# Side-chain replacements in a nanobody designed against a Spodoptera galectin

Target galectin: MTTVDTPVVPYTGIIPGGMYPGRIIKVKGGISPSANRFSTNFKCGGSDDNAFHFNPRFGDQCIIRNAYIHGSWGTREASGGMPLAVGGMFEIVFHCHHDCFQVSVNGKHFCDFPHRLPYHRITHLMVDGDIMIQQITFEGPKPPLEIAKFVASTAAV

Starting nanobody: QVQLQESGGGLVQAGDSLRLSCAASGRPVSSLGMGWFRQAPGKEREFVAGINANGGARHYADFVKGRFTISRDNVKNTVYLQMNSLKPEDTAVYYCAATKLRFFYEDPSDYDYWGQGTQVTVSS

Modelled complex:
Amino acid sequence: MTTVDTPVVPYTGIIPGGMYPGRIIKVKGGISPSANRFSTNFKCGGSDDNAFHFNPRFGDQCIIRNAYIHGSWGTREASGGMPLAVGGMFEIVFHCHHDCFQVSVNGKHFCDFPHRLPYHRITHLMVDGDIMIQQITFEGPKPPLEIAKFVASTAAV
Amino acid sequence: QVQLQESGGGLVQAGDSLRLSCAASGRPVSSLGMGWFRQAPGKEREFVAGINANGGARHYADFVKGRFTISRDNVKNTVYLQMNSLKPEDTAVYYCAATKLRFFYEDPSDYDYWGQGTQVTVSS
Repeated sequence: MTTVDTPVVPYTGIIPGGMYPGRIIKVKGGISPSANRFSTNFKCGGSDDNAFHFNPRFGDQCIIRNAYIHGSWGTREASGGMPLAVGGMFEIVFHCHHDCFQVSVNGKHFCDFPHRLPYHRITHLMVDGDIMIQQITFEGPKPPLEIAKFVASTAAV
Repeated sequence: QVQLQESGGGLVQAGDSLRLSCAASGRPVSSLGMGWFRQAPGKEREFVAGINANGGARHYADFVKGRFTISRDNVKNTVYLQMNSLKPEDTAVYYCAATKLRFFYEDPSDYDYWGQGTQVTVSS
């Protein structure tokens, strides 16, 4: 388990040990009373690709999920409403599974985001917008080498 | 508090060039996702070009690719749209937009800050 305490927003950092099934990333903090939007992003190093853009929008009262792949944004996922409030606290938990990211917001399941890029390409977490971060936590047991090799070869599609 | 001011619009002939400027204040343009949009009478605002924050990618709508170039001057805190080989179909009000997120977007609803717009009129 690795923690980052009170990093400055905008934040960019390497994900220690990378992204794999069983990886858990928690971001918690406070939302500005005047916030309009913020985002967390799973970025692929060495490219402009953004494997998972998770974007709460208070003006639109929704959370947009998308990916930026080979110079283009894909189809937006916007379902699930808005469980966050301006001036409030947030905890967002990303749990990497073989087929998707399972996302919980303030202790409740919010969405599953099917992988659009192989998760093993993800190297960095980026956080932007009208929030302050109290803590980022990187958890989850790393899979045995045999399983990691198999998953990496099949996730390329 | 980001404030945006467009300039450089005007009346030109088909085939001419124009350079639009978007001067920003309140935050460095290097920390913003920025875009140019345009709106012709009776039409919705449409994406023209975008640029990511510092060192980021640039993207162009299909209808202007090859003729327009977006660029940034961090010292002057200004974003530019160089428009070459202008056509009557390019006649519109051109808007500069910005977001605190470090990516450009193609949907106007993705942007928090807008300039007042500058008119570009291309006569045949």

The site spans galectin strands carrying His53, Asn55, Arg57, Tyr68 and Asp128, and loops carrying Asn36, Arg37, Asp48, Trp73 and Arg76. The nanobody approaches it through CDR3 and part of CDR2. Residues are numbered sequentially along each chain, not by an antibody scheme.

All structures and binding effects here are computed, and none is measured. Each round alters the incumbent, the best nanobody so far, and is compared with it.

## The first half of CDR3

Round 1 puts isoleucine in place of Phe103, and the variant is predicted to bind more tightly. The phenyl ring lies against target Lys43, Asn50, Trp73 and Met126, whereas isoleucine keeps only Trp73. Hydrogen bonds shift around it: binder Arg102 trades target Tyr11 and Thr12 for Asp128, binder Ser109 moves from target Arg37 to Arg76, and binder Glu106 reaches the backbone of target Trp73. The smaller side chain may let the loop settle differently. This variant becomes the incumbent.

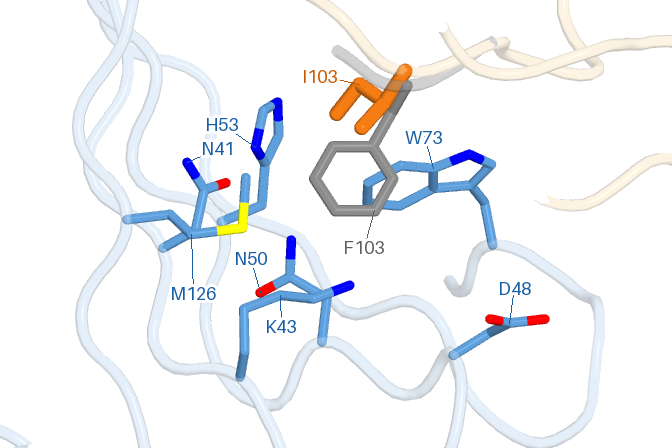
Isoleucine in place of Phe103, with the old side chain gray, the new one orange, and target residues including Lys43, Trp73 and Met126 blue. Throughout, dashed lines are the polar contacts of just the one model drawn; a bond that most other predictions lack is treated as absent in the text.

In round 2, glycine in place of Lys100 is computed to be favorable. The lysine's salt bridge to target Asp130 disappears, as does that of binder Arg102 to target Asp128, and glycine makes no lasting contact. The contacts do not explain the gain, though added backbone freedom might. Gly100 is carried forward.

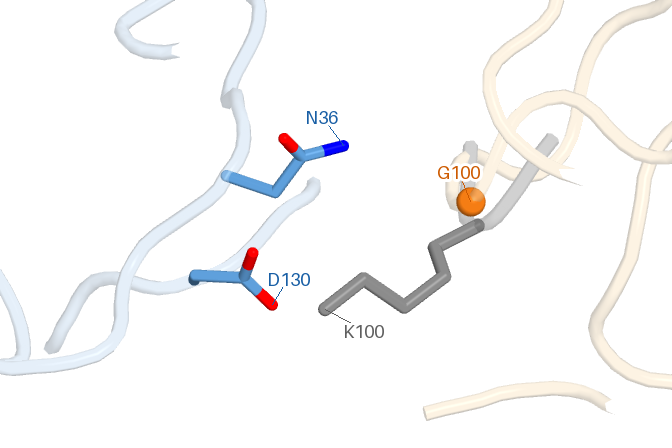
Glycine in place of Lys100, near target Asn36 and Asp130.

## CDR2 and the length of CDR3

Threonine in place of His59, in round 3, leaves predicted affinity about level. Both residues hydrogen-bond to the backbone of target Gly71. Threonine gives up the ring's close fit against that glycine but adds a hydrogen bond to target Tyr68, apparently an even exchange. His59 stays.

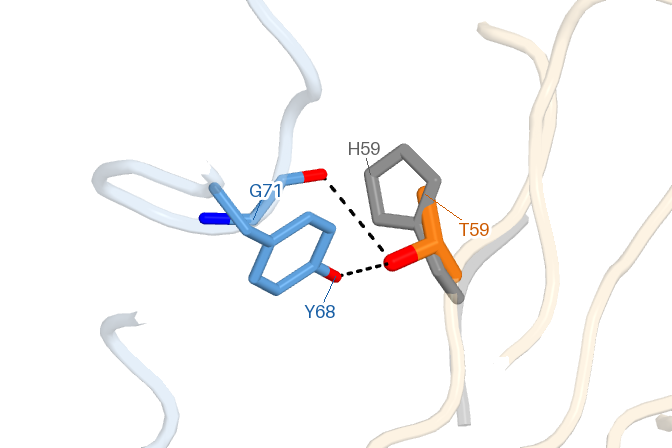
Threonine in place of His59, beside target Tyr68 and Gly71.

Round 4 combines tyrosine in place of Phe104, histidine in place of Tyr105, valine in place of Tyr111 and phenylalanine in place of Tyr113. The variant is far less likely to bind, by the model, and is dropped. It cannot be placed reliably on the target. In the incumbent, Phe104 rests against target Tyr68 and Tyr105 hydrogen-bonds to target His53 and Asn55, while the other two only graze the surface. Disturbing the first pair is a plausible cause, but no single replacement can be blamed.

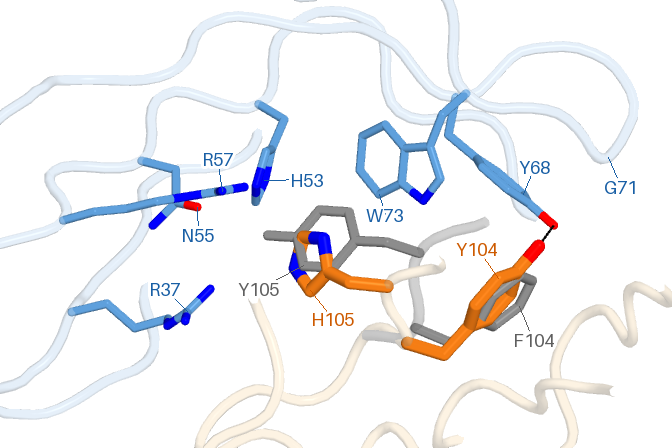
Tyrosine in place of Phe104 and histidine in place of Tyr105, among target His53, Asn55, Tyr68 and Trp73.

Round 5 tries arginine in place of Tyr113, which is predicted to be tolerated, without benefit. The tyrosine only brushes target Asn36 and the arginine finds no stable partner, suggesting that this position contributes little. The incumbent is unchanged.

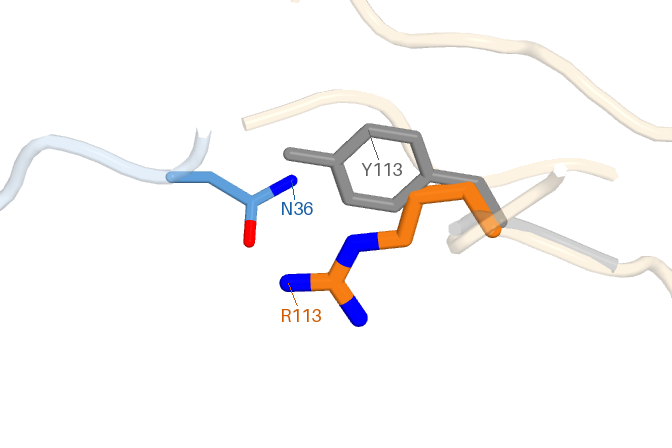
Arginine in place of Tyr113, near target Asn36.

## The target's arginines

With tyrosine in place of Asp110, the round 6 variant is predicted to bind far more weakly. The aspartate forms salt bridges with target Arg57 and Arg76, and its backbone hydrogen-bonds to target Arg37. The variant has no dependable bound arrangement, probably because a bulky neutral ring can neither balance those charges nor fit the same space. It is discarded.

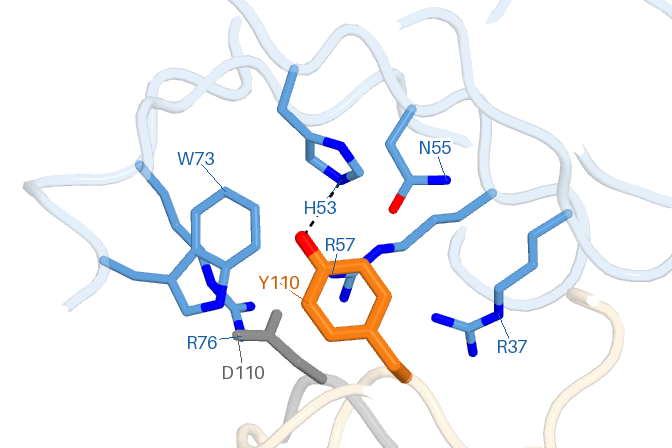
Tyrosine in place of Asp110, with target Arg37, Arg57 and Arg76.

Round 7 places glycine in place of Asp110, and predicted affinity is lower. The salt bridges vanish, leaving only marginal contact with target Arg37 and Arg57, and binder Glu106 and Ser109 lose hydrogen bonds too. Since glycine adds no bulk, the two replacements together point to the carboxylate itself as important. Asp110 is retained.

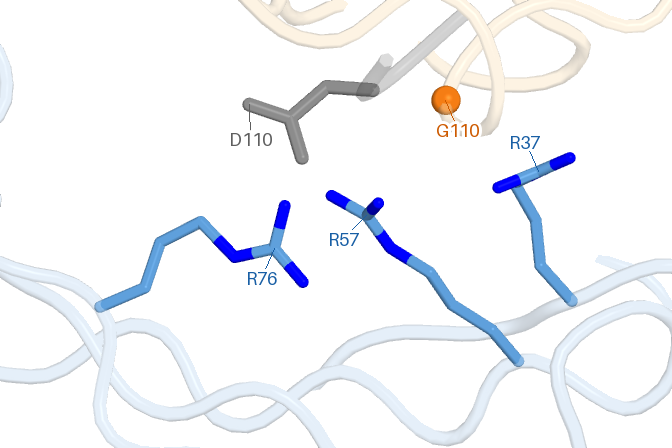
Glycine in place of Asp110, facing target Arg37, Arg57 and Arg76.

## The surface around target Tyr68 and Trp73

In round 8, histidine in place of Ala57 is predicted to be advantageous. Alanine scarcely reaches target Asp48, whereas the imidazole lies against both Asp48 and Tyr68 of the target and hydrogen-bonds to each. A larger polar ring seems to fill unused space while satisfying the polar groups around it. His57 enters the incumbent.

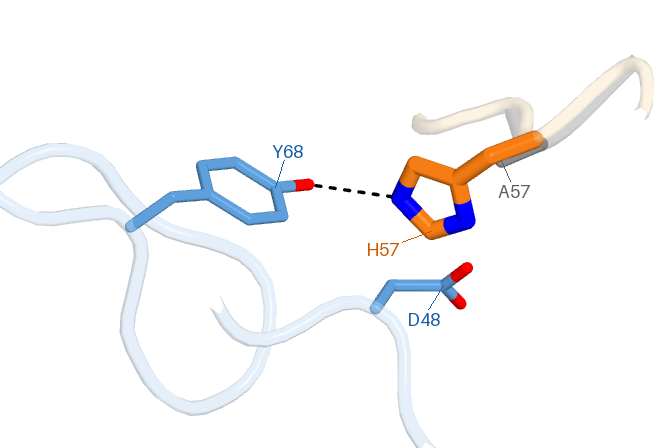
Histidine in place of Ala57, with target Asp48 and Tyr68.

Phenylalanine in place of Tyr105 is computed to be unfavorable in round 9. The ring still sits against target His53 and Trp73, but without the hydroxyl its hydrogen bonds to target His53 and Asn55 are gone. A restored salt bridge between binder Arg102 and target Asp128 evidently does not compensate, and Tyr105 stays.

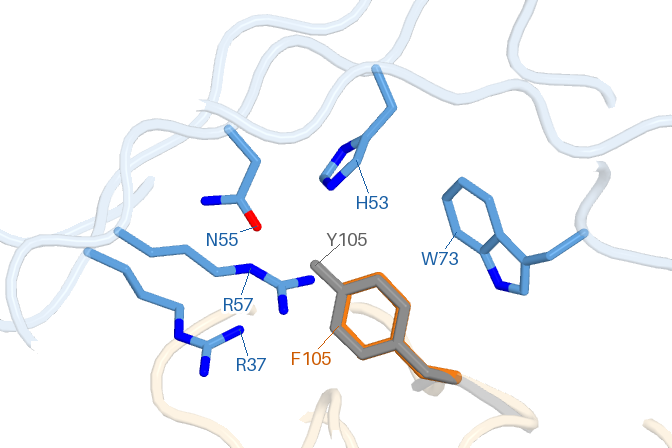
Phenylalanine in place of Tyr105, beside target His53, Asn55 and Trp73.

## Across the CDR3 footprint

Round 10 introduces lysine in place of Leu101, serine in place of Phe104, threonine in place of Tyr105 and glutamate in place of Asp107. The set is predicted to be severely damaging and is rejected. No trustworthy complex emerges. The incumbent's Leu101 nestles against target Arg37, Phe38 and Asp128, its two aromatic rings cover target Tyr68, His53 and Trp73, and its Asp107 is barely engaged. Losing so much nonpolar surface is a likely cause, though the individual effects are unresolved.

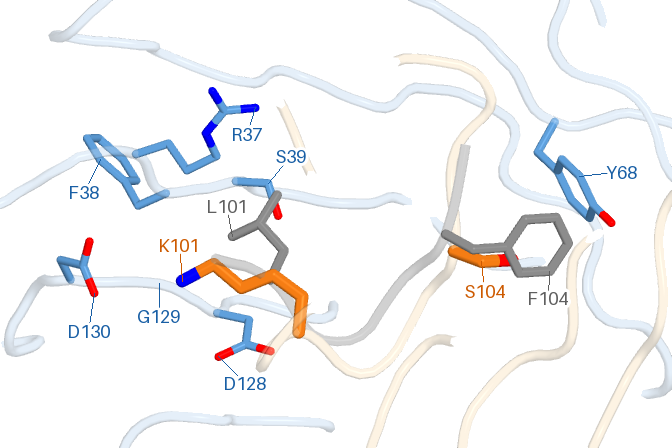
Lysine in place of Leu101 and serine in place of Phe104, with target Arg37, Phe38, Tyr68 and Asp128.

Round 11 brings valine in place of Thr99, alanine in place of Asp107, isoleucine in place of Ser109 and glutamate in place of Asp112. This variant is more likely to bind, by the model. Val99 gains contact with target Arg37. Glu112 keeps the aspartate's hydrogen bond to target Asn36 and salt bridge to Arg37, and also lies along that arginine. Ala107 loses a faint contact with target Arg76, and Ile109 gives up a hydrogen bond to it. The gain cannot be assigned to any one replacement, and all four are carried forward.

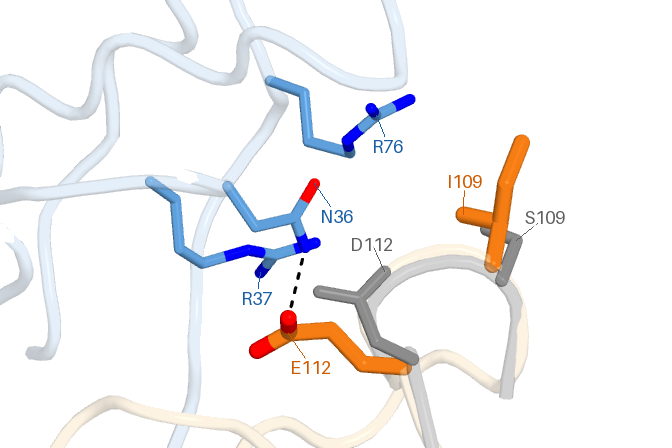
Glutamate in place of Asp112 and isoleucine in place of Ser109, near target Asn36, Arg37 and Arg76.

Round 12 tests phenylalanine in place of Tyr105 on this new incumbent, and predicted affinity is again lower. The ring contacts persist while the hydrogen bonds to target His53 and Asn55 are lost. The same result in two backgrounds strengthens the case for the hydroxyl, and tyrosine is kept.

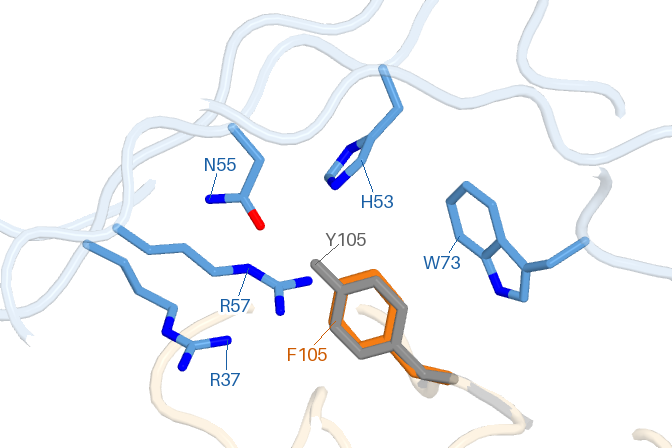
Phenylalanine in place of Tyr105, with target His53, Asn55 and Trp73.

## The target's Asn36–Arg37 loop and its surroundings

Tyrosine in place of Glu112, in round 13, is computed to be strongly unfavorable. Glutamate engages target Asn36 and Arg37, whereas the variant yields no reliable binding geometry. Loss of the negative charge, the added bulk or both may be responsible. Glu112 remains.

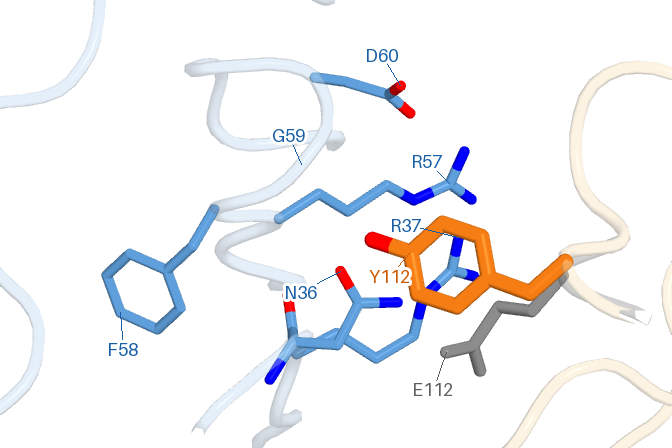
Tyrosine in place of Glu112, laid onto the earlier design's pose near target Asn36 and Arg37.

Round 14 combines methionine in place of Leu101, arginine in place of Tyr105, proline in place of Ile109 and asparagine in place of Asp110. The variant is predicted to bind much more weakly and is set aside. Its position on the target is uncertain. It removes the tyrosine hydroxyl and the aspartate charge, each implicated earlier, and adds a positive charge at an arginine-rich site. These are plausible causes, but the round does not separate them from the methionine or proline.

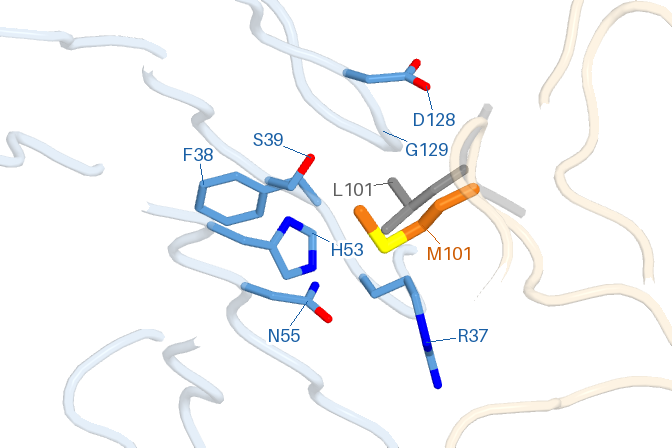
Methionine in place of Leu101, laid onto the earlier design's pose beside target Arg37, Phe38, Ser39 and Asp128.

In round 15, serine in place of Val99 is predicted to be about neutral. A backbone hydrogen bond to target Arg37 takes over from valine's close contact, so a nonpolar side chain appears optional here. The incumbent stands.

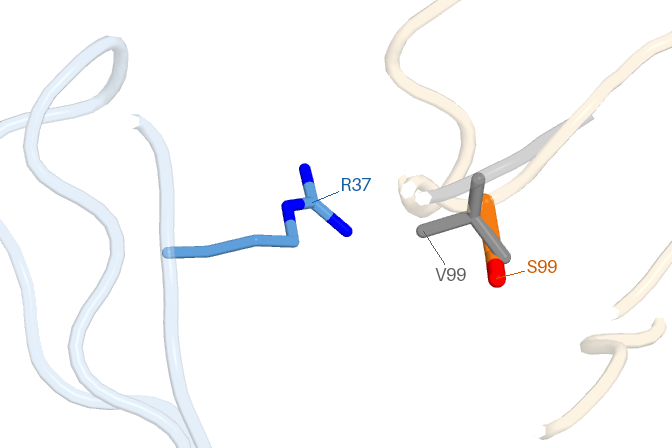
Serine in place of Val99, next to target Arg37.

Round 16 restores serine in place of Ile109, with little change in predicted affinity. Serine regains its hydrogen bond to target Arg76, where isoleucine only skims Arg57 and Arg76. Neither interaction seems decisive, and Ile109 stays.

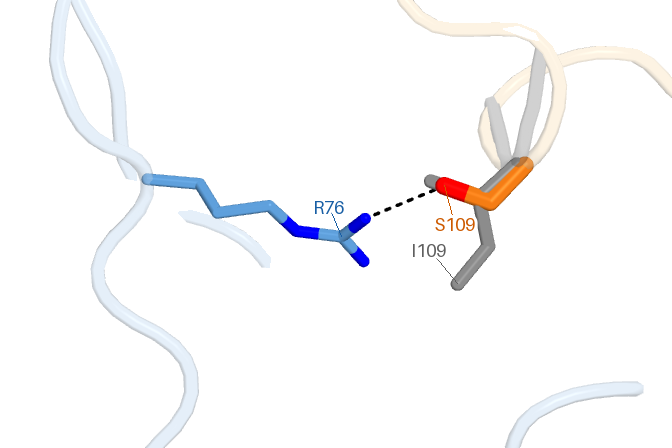
Serine in place of Ile109, near target Arg76.

Aspartate in place of Glu112, in round 17, is predicted to bind about as tightly as the incumbent. The shorter acid no longer lies along target Arg37 but preserves the salt bridge to it and the hydrogen bond to target Asn36. Set beside the tyrosine result, this suggests that the carboxylate matters more than its reach. Glu112 is kept.

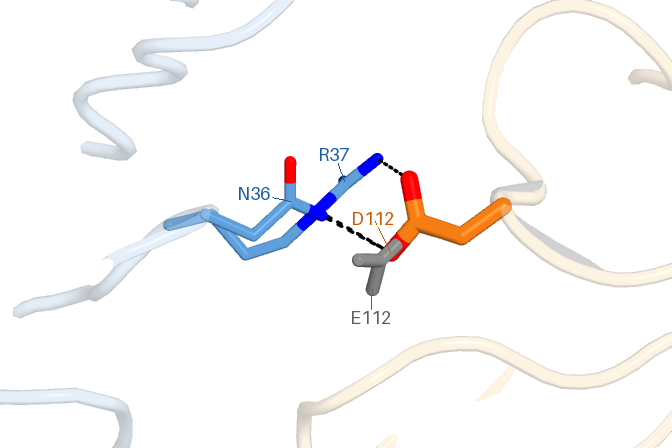
Aspartate in place of Glu112, with target Asn36 and Arg37.

## The whole interface

The best design is the round 11 variant, which differs from the start by His57, Val99, Gly100, Ile103, Ala107, Ile109 and Glu112. It is predicted to bind far more tightly than the starting nanobody, and its modelled interface is well defined.

Final nanobody: QVQLQESGGGLVQAGDSLRLSCAASGRPVSSLGMGWFRQAPGKEREFVAGINANGGHRHYADFVKGRFTISRDNVKNTVYLQMNSLKPEDTAVYYCAAVGLRIFYEAPIDYEYWGQGTQVTVSS

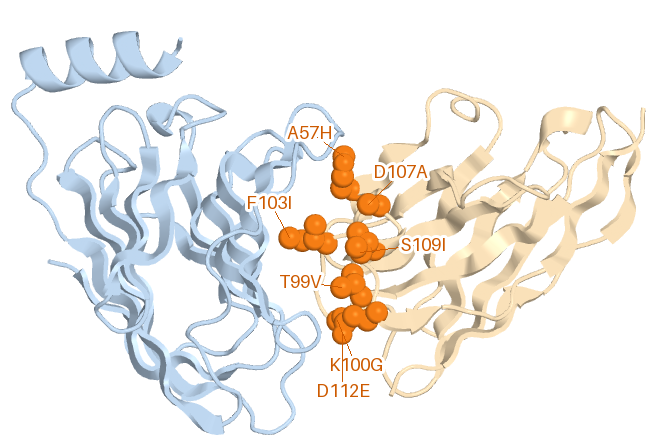
The final complex, with the target pale blue, the nanobody pale orange and side chains that differ from the start as orange spheres.

The predictions favor a binder that meets this galectin's arginines with acids: aspartate at 110 for target Arg57 and Arg76, and either acid at 112 for target Asn36 and Arg37. They favor tyrosine at 105, with its ring against target Trp73 and its hydroxyl toward His53 and Asn55, and histidine at 57 for target Asp48 and Tyr68. Isoleucine is preferred to phenylalanine at 103, and glycine to lysine at 100.

Binder Leu101 and Phe104 supply nonpolar contact but are changed only in combinations, so their individual importance is less certain. Positions 59, 99, 109 and 113 accept the single replacements tried. The predictions argue against removing the hydroxyl at 105, giving up the acid at 110 or 112, and replacing several central CDR3 contact residues at once.